Supplementary Note: Stepwise mutation of a 67-residue minibinder against a nuclease

The target is a nuclease, and the sequence shown may be a single domain of it.

Target: MSTELESLAERLLHDRVSAAGGLCPKLAPVDAGIPDRLVIWEGRVYLVELKRPGGRVRPIQVAWHNRARQAGVEVVLLSGTVEVATWLDDLGVPPLPPRRRGGGRVRRLCD
Starting binder: QPKANLLFLVQKYGKDAGLDISDFKPEEYVNDEEKFAEYMVKKLKDKDIEVQIKALKLLHDVFSAAQ

Predicted complex (target, then binder):
């Protein structure tokens, strides 16, 4: 199935937070109900669960999420790179620098 | 941002959270938020959900106070 899409979303999350000076450590496996990533940004702590489109939150995750919120930690479920980018924008995390297509400026002076 | 602030906050809020942090060695991790976060990730891997939740509370309290 589309594990590459989940990898892209996770990479985007990590790379944007880390490049901006935040922390985004990988957490333990989800078998204990723990989300995929911890995000620490501007003194706030978030737990981020990365889901495939149509993915469901399991009942053990719901119970764990509720306990985490009572401890003061936000829990966010995001599916795909668009939702990750949107959430990071809302948090004020700067975007990664643009990547250039086609390489440098100068080529094709000779023909 | 003083390095003593992180150590003080961890000790203060660790007591309030009720989490056993006796194995947190402040002289090795002084003023290193990334190392503190790594230590807390290990606590989140504990099989006891109460330890996990206490670790989340400590993370929340320390990082919010450090702001």
């Amino acid at each position: 199935m589309s594990t590459e899409l989940e990898s892209l979303a996770e990479r985007l999350l990590h790379d944007r937070v880390s490049a901006a000076g935040g922390l985004c450590p990988k957490l333990a496996p989800v078998d204990a109900g723990i989300p995929d990533r911890l995000v620490i940004w501007e003194g706030r702590v978030y737990l981020v669960e990365l889901k495939r489109p149509g993915g469901r939150v399991r009942p053990i995750q719901v119970a764990w999420h509720n306990r985490a919120r009572q401890a003061g930690v936000e829990v966010v479920l995001l599916s795909g790179t668009v939702e990750v980018a949107t959430w990071l924008d809302d948090l004020g995390v700067p975007p990664l620098p643009p990547r250039r297509r086609g390489g440098g400026r100068v080529r094709r002076l000779c023909d | 941002q003083p390095k003593a602030n992180l150590l003080f906050l961890v000790q203060k809020y660790g007591k309030d959270a009720g989490l056993d942090i006796s194995d947190f060695k402040p002289e090795e991790y002084v003023n290193d938020e990334e190392k503190f976060a790594e230590y807390m990730v290990k606590k989140l891997k504990d099989k006891d959900i109460e330890v996990q939740i206490k670790a989340l509370k400590l993370l929340h309290d320390v990082f919010s106070a450090a702001q």

All structures and outcomes below are computed by a structure prediction model; none has been tested at the bench.

Round 1 introduces E33R, K45H and I49P into the starting binder. Predicted binding is stronger, and all three mutations enter the baseline. On binder helix 2, E33 lies lightly against target L23, and R33 lightly meets L23 and I40. K45 only grazes target A28, whereas H45 hydrogen-bonds to the A28 backbone and rests on A28 and V30. At the start of helix 3, I49 gives up its packing on target W64, and P49 just brushes R67. The clearest gain is at H45, perhaps because histidine pairs a polar group with a flat ring, but the three effects cannot be separated.

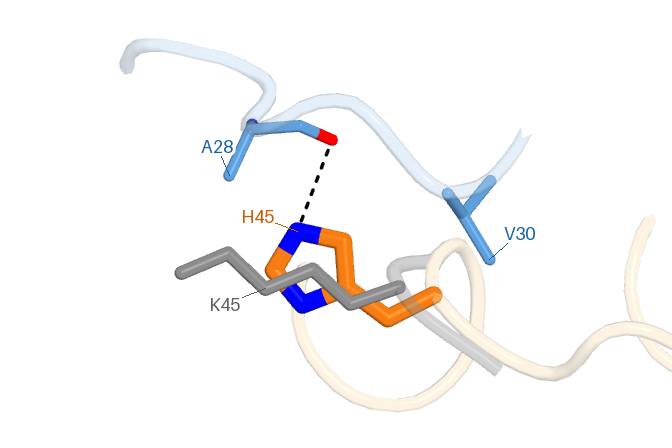
K45H, with the old side chain in gray, the new one in orange and target residues A28 and V30 in blue. Dashes in these pictures mark polar contacts in a single prediction; only those that persist from model to model count as bonds in the text.

Round 2 combines V41M on helix 2 with L59G on helix 3. Predicted binding is far weaker, so the baseline is unchanged. M41 keeps the contacts of V41 with target loop residues P25 and L27. L59 packs on strand residues L38 and V45, while G59 hardly meets V45. Binder M40 and L44 pick up contacts with L38 and L27, but F63 loses L23. A likely reason is that glycine has no side chain to fill the space leucine occupied.

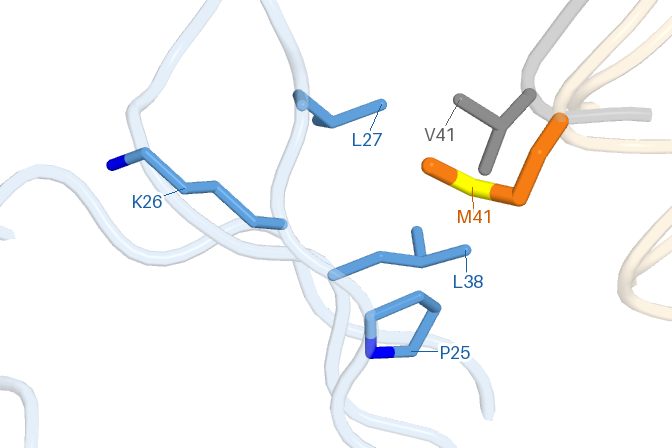
V41M, shown with target residues P25, K26, L27 and L38.

Round 3 tests R33K, I53M and K57R. Predicted binding is essentially unchanged, and the baseline stays as it was. K33 still touches target L23 lightly but no longer reaches I40. On helix 3, M53 keeps the packing of I53 on target helix residues R67 and Q70 and adds A71. R57 has only light contact with Q70 and A71, where K57 packs on A71. Each replacement resembles the original in charge or greasiness, which may explain the small effect.

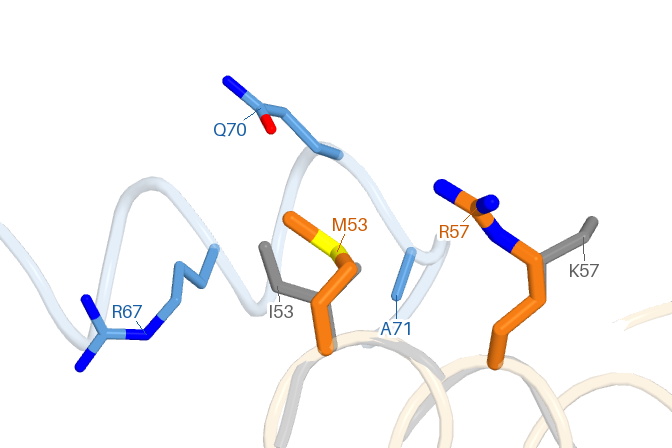
I53M and K57R, shown with target residues R67, Q70 and A71.

Round 4 brings in L44F, K57E and Q67R. The set is predicted to diminish binding severely, and none is kept. In the baseline, L44 packs on target W64, K57 on A71, and Q67 on loop residues E42 and G43, with a hydrogen bond to the G43 backbone. The model finds no reliable placement for the variant, so its contacts cannot be read. F44 is bulkier than leucine and E57 reverses a charge; either could contribute, and nothing here separates them from R67.

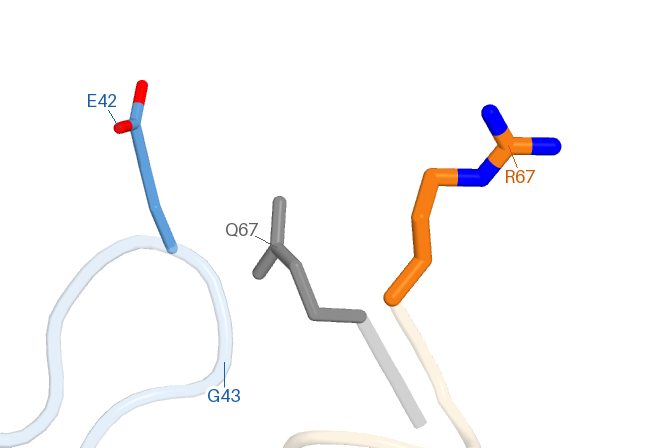
Q67R, shown with target residues E42 and G43.

Round 5 pairs L59I with F63M, both on helix 3. Predicted binding is weaker, and the baseline keeps L59 and F63. I59 retains the contacts of L59 with target L38 and V45. M63 still packs on I40 and V45 but loses L23, and binder H45 lets go of V30. The loss of the aromatic ring at 63 may matter, though the shape change at 59 could also contribute.

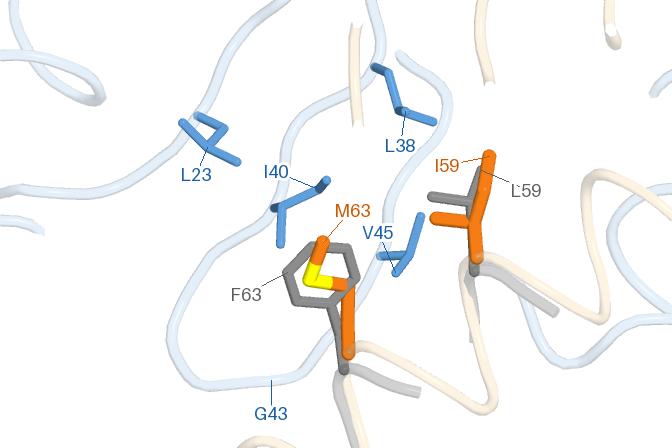
F63M and L59I, shown with target residues L23, L38, I40, G43 and V45.

Round 6 applies A37V, K47F and P49D. Together they are predicted to diminish binding, and the baseline does not change. V37, on helix 2, packs on target L23 and I40, which A37 only skims. Position 47, in a binder loop, has no steady target contact before or after. D49 gains packing on W64 and a salt bridge with R67. Elsewhere, L56 loses A68 and V73, and H45 loses V30. The lost greasy contacts may outweigh the new charge pairing, but the contacts do not settle the matter.

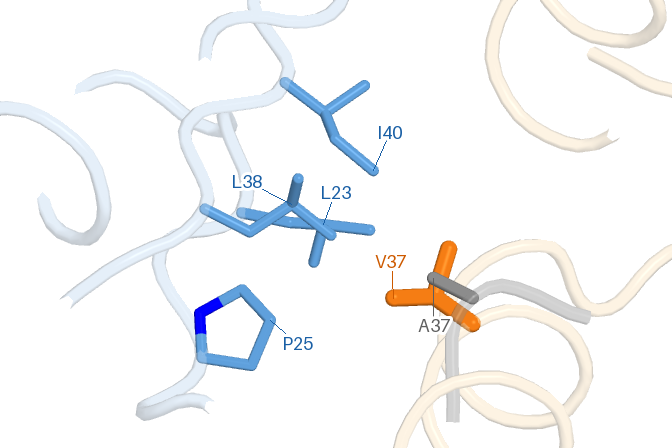
A37V, shown with target residues L23, P25, L38 and I40.

Round 7 makes R33E, H45K and S64V. Predicted binding is weaker, and the baseline holds. E33 has slight contact with L23 alone. K45 packs on target L27 and V30 but lacks the hydrogen bond that H45 makes to the A28 backbone. Near the end of helix 3, S64 shares a backbone-to-backbone hydrogen bond with target G43; V64 merely touches that residue. Fewer polar links are a plausible cause, with no way to divide the blame.

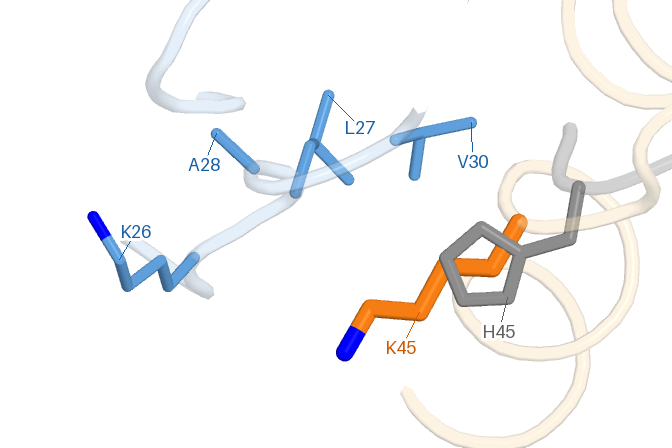
H45K, shown with target residues K26, L27, A28 and V30.

Round 8 tries L44Y, L59Q and F63T. Predicted binding is much weaker, and all three are dropped. The baseline side chains form a greasy row: L44 on target W64, L59 on L38 and V45, and F63 on L23, I40 and V45. The variant has no dependable predicted pose, so its own contacts are unknown. All three replacements add a polar group where the baseline is nonpolar, which probably suits these target surfaces poorly.

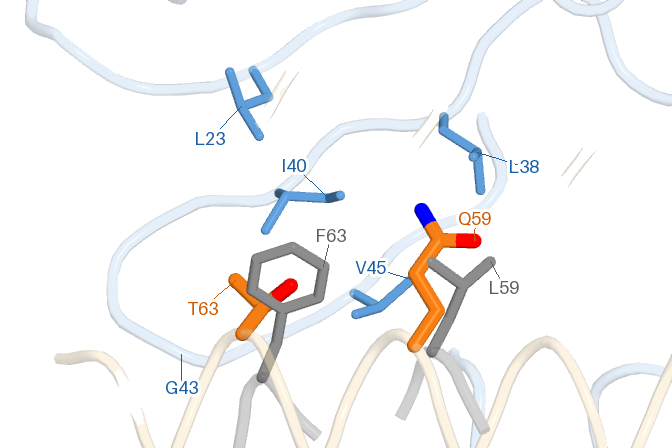
F63T and L59Q, with the variant laid onto the earlier design's pose, alongside target residues L23, L38, I40, G43 and V45.

Round 9 changes three helix 3 positions with P49I, Q52M and I53H. The result is a large predicted loss of binding, and the baseline remains. P49 makes only light contact with R67, but Q52 packs on W64 and hydrogen-bonds to R67, while I53 packs on R67 and Q70. No trustworthy pose emerges for the variant. Methionine cannot replace glutamine's side-chain hydrogen bond, a possible factor, although the other two mutations may share the cost.

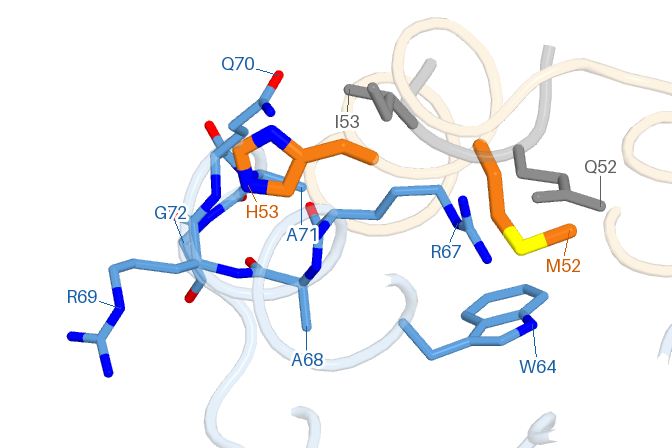
I53H and Q52M, with the variant laid onto the earlier design's pose, alongside target residues W64, R67, A68, R69, Q70, A71 and G72.

Round 10 joins D16E on helix 1 to H60R on helix 3. Predicted binding is stronger, and both mutations join the baseline. Position 16 has no steady target contact in either form. H60 packs on target loop residue G72; R60 instead hydrogen-bonds to the backbone of A71, and binder I53 and L56 now pack on A71 too. The longer, charged arginine side chain is the likelier contributor, since E16 does not visibly meet the target.

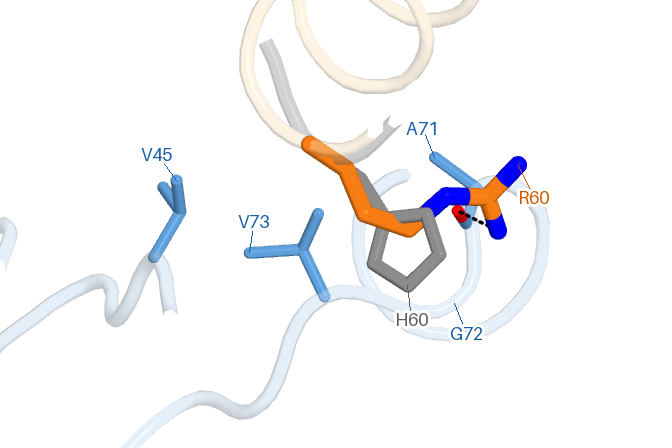
H60R, shown with target residues V45, A71, G72 and V73.

Round 11 tests L44Y with R60F. Predicted binding is far weaker, and the baseline keeps L44 and R60. L44 packs here on target L38 and W64, and R60 holds its hydrogen bond to the A71 backbone. The variant yields no pose worth interpreting. Phenylalanine cannot make that side-chain hydrogen bond, and tyrosine is larger and more polar than leucine, so either change may hurt.

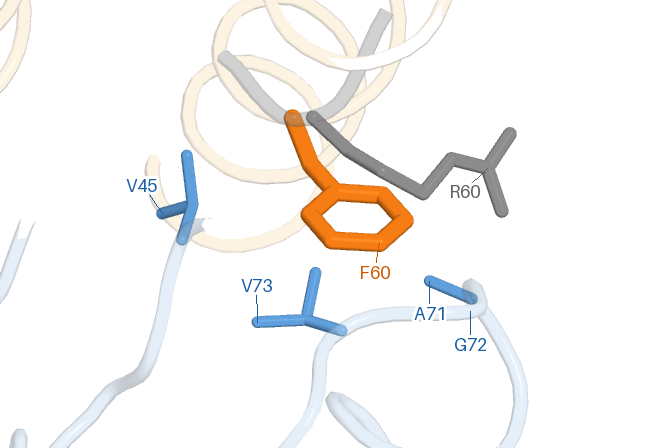
R60F, shown with target residues V45, A71, G72 and V73.

Round 12 combines R33G, R60W and F63Y. These are predicted to diminish binding by a wide margin, and none is carried forward. In the baseline, R33 packs on target L23, R60 hydrogen-bonds to the A71 backbone, and F63 packs on L23, I40 and V45. Once more the variant's placement is too uncertain to compare contacts. G33 removes a whole side chain and Y63 adds a hydroxyl to a greasy site, so several causes are possible.

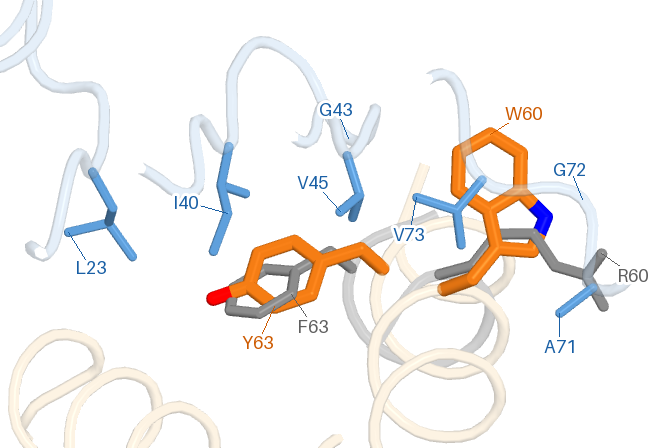
F63Y and R60W, shown with target residues L23, I40, G43, V45, A71, G72 and V73.

Round 13 places L44E on helix 2 and L59V on helix 3. Predicted binding is much weaker, and the baseline is retained. The binder shifts on the target. E44 has no steady contact, whereas L44 packs on L38 and W64; V59 only skims I40, whereas L59 packs on L38. A new salt bridge between binder E50 and target R67 does not rescue the result. A charge in place of a greasy side chain at 44 is a plausible cause, though V59 may add to it.

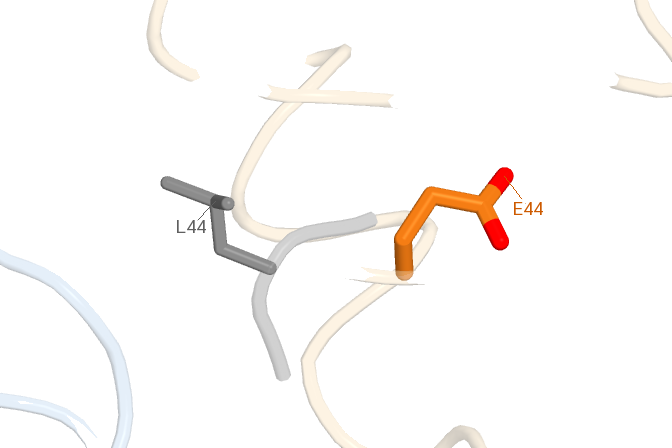
L44E, with the old binder laid onto the new pose; no target residue is close enough to be drawn.

Round 14 makes E27D and K57R. Predicted binding stays about level, and neither mutation is adopted. Position 27, in a loop, lacks steady target contact with either residue. R57 keeps the packing of K57 on target A71 and adds a hydrogen bond to the Q70 backbone. Both swaps preserve charge, which fits the lack of a clear effect; the extra bond brings no evident predicted benefit.

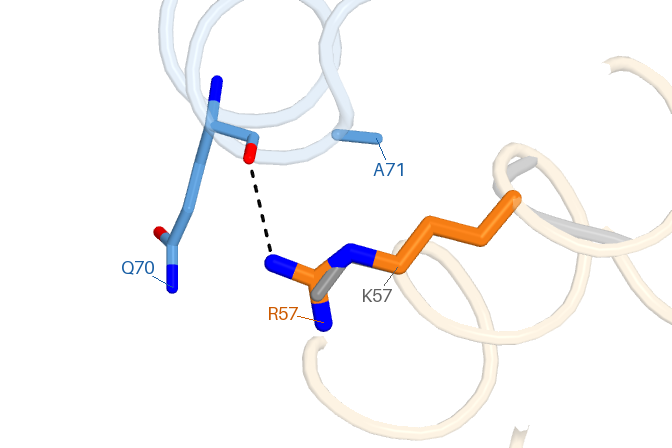
K57R, shown with target residues Q70 and A71.

Round 15 introduces G14A, F24L and A37V. Predicted binding is stronger, and all three enter the baseline. Positions 14 and 24 have no steady target contact before or after. V37 packs on target L23 and I40, where A37 has only light contacts. R33 gains a hydrogen bond to the G21 backbone and L56 gains W64, while F63 loses L23. Valine's larger greasy side chain may help, but the same mutation appears in the weaker set of round 6, so its benefit is not isolated.

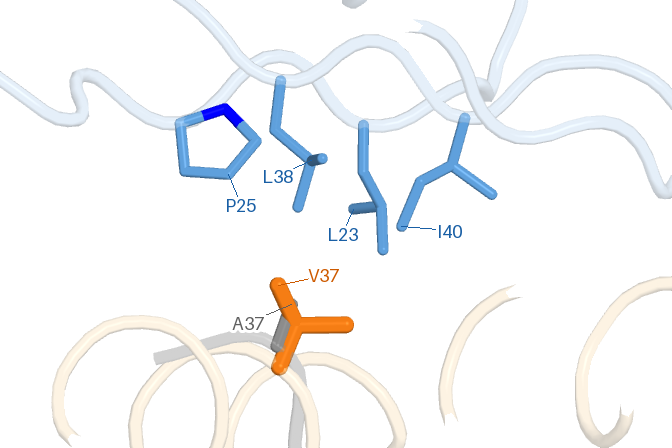
A37V, shown with target residues L23, P25, L38 and I40.

Round 16 applies R33Y, L44W and I53S. Predicted binding drops heavily, and the baseline stands. Y33 loses both the packing on L23 and the hydrogen bond to the G21 backbone. W44 keeps W64 and adds L27, yet S53 only brushes R67 and A71, where I53 packs on R67, Q70 and A71. Serine's small, polar side chain may be a poor substitute for isoleucine, alongside the loss at 33.

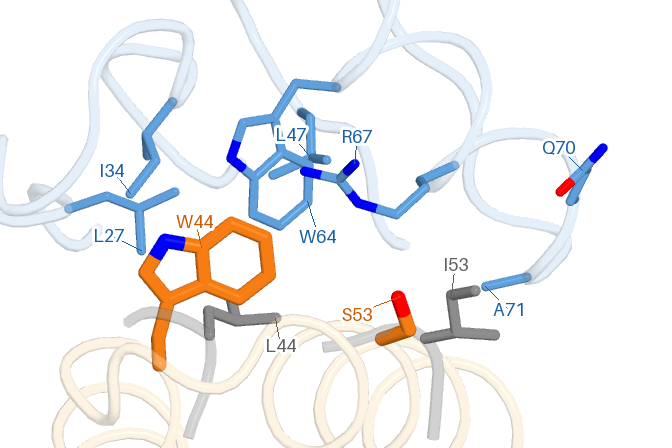
L44W and I53S, shown with target residues L27, I34, L47, W64, R67, Q70 and A71.

Round 17 tests H45K, K57R and R60K. Predicted binding is about the same, and the baseline is left alone. K45 keeps the hydrogen bond of H45 to the L27 backbone but loses packing on V30 and I34. R57 again adds a bond to the Q70 backbone. K60 trades the bond to the A71 backbone for one to G72, and packs on G72 and V73. All three positions stay able to carry positive charge and hydrogen-bond, which may be why little changes.

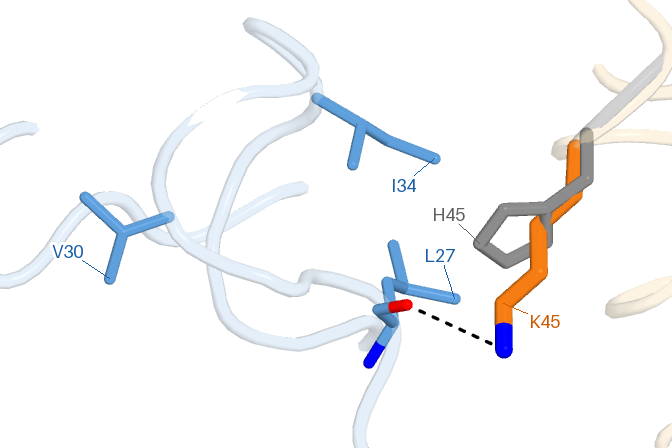
H45K, shown with target residues L27, V30 and I34.

The best design overall is the baseline set in round 15, with a predicted interface the model is confident in and predicted binding far stronger than the starting binder's. It carries G14A, D16E, F24L, E33R, A37V, K45H, I49P and H60R.

Final binder: QPKANLLFLVQKYAKEAGLDISDLKPEEYVNDREKFVEYMVKKLHDKDPEVQIKALKLLRDVFSAAQ

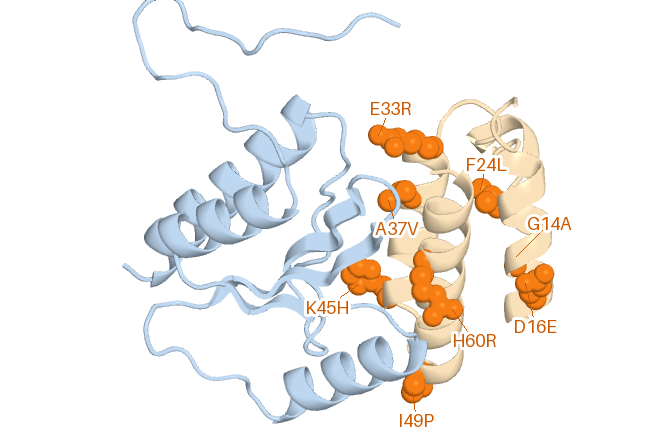
The whole final complex, with the target in pale blue, the binder in pale orange and the side chains that differ from the start as orange spheres.

For this target, the predictions favor a greasy core on binder helices 2 and 3. L44, L56, L59 and F63 cover target W64, L38, I40, V45 and their neighbors. Every set that replaces L44, L59 or F63 is predicted to bind less well, including sets with other greasy residues, so leucine at 44 and 59 and phenylalanine at 63 are the safest choices. These changes always come with others, so no single cost is known. Position 53 also favors a greasy side chain: methionine appears in a neutral set, histidine and serine in much weaker ones.

Around that core, the predictions favor side chains that can hydrogen-bond to the target's backbone or R67. Arginine or lysine seems suitable at 60 and at 57, while aromatic residues at 60 and glutamate at 57 occur only in much weaker sets. Position 33 appears to favor positive charge over glutamate, glycine or tyrosine. Histidine at 45 belongs to the best design, but lysine there gives mixed results. Q52, S64 and Q67 are best left in place, as each is replaced only in a weaker set. Valine at 37 depends on its companions. Above all, the predictions advise against polar or charged residues in the greasy core, and against trusting a new contact alone as a sign of stronger binding.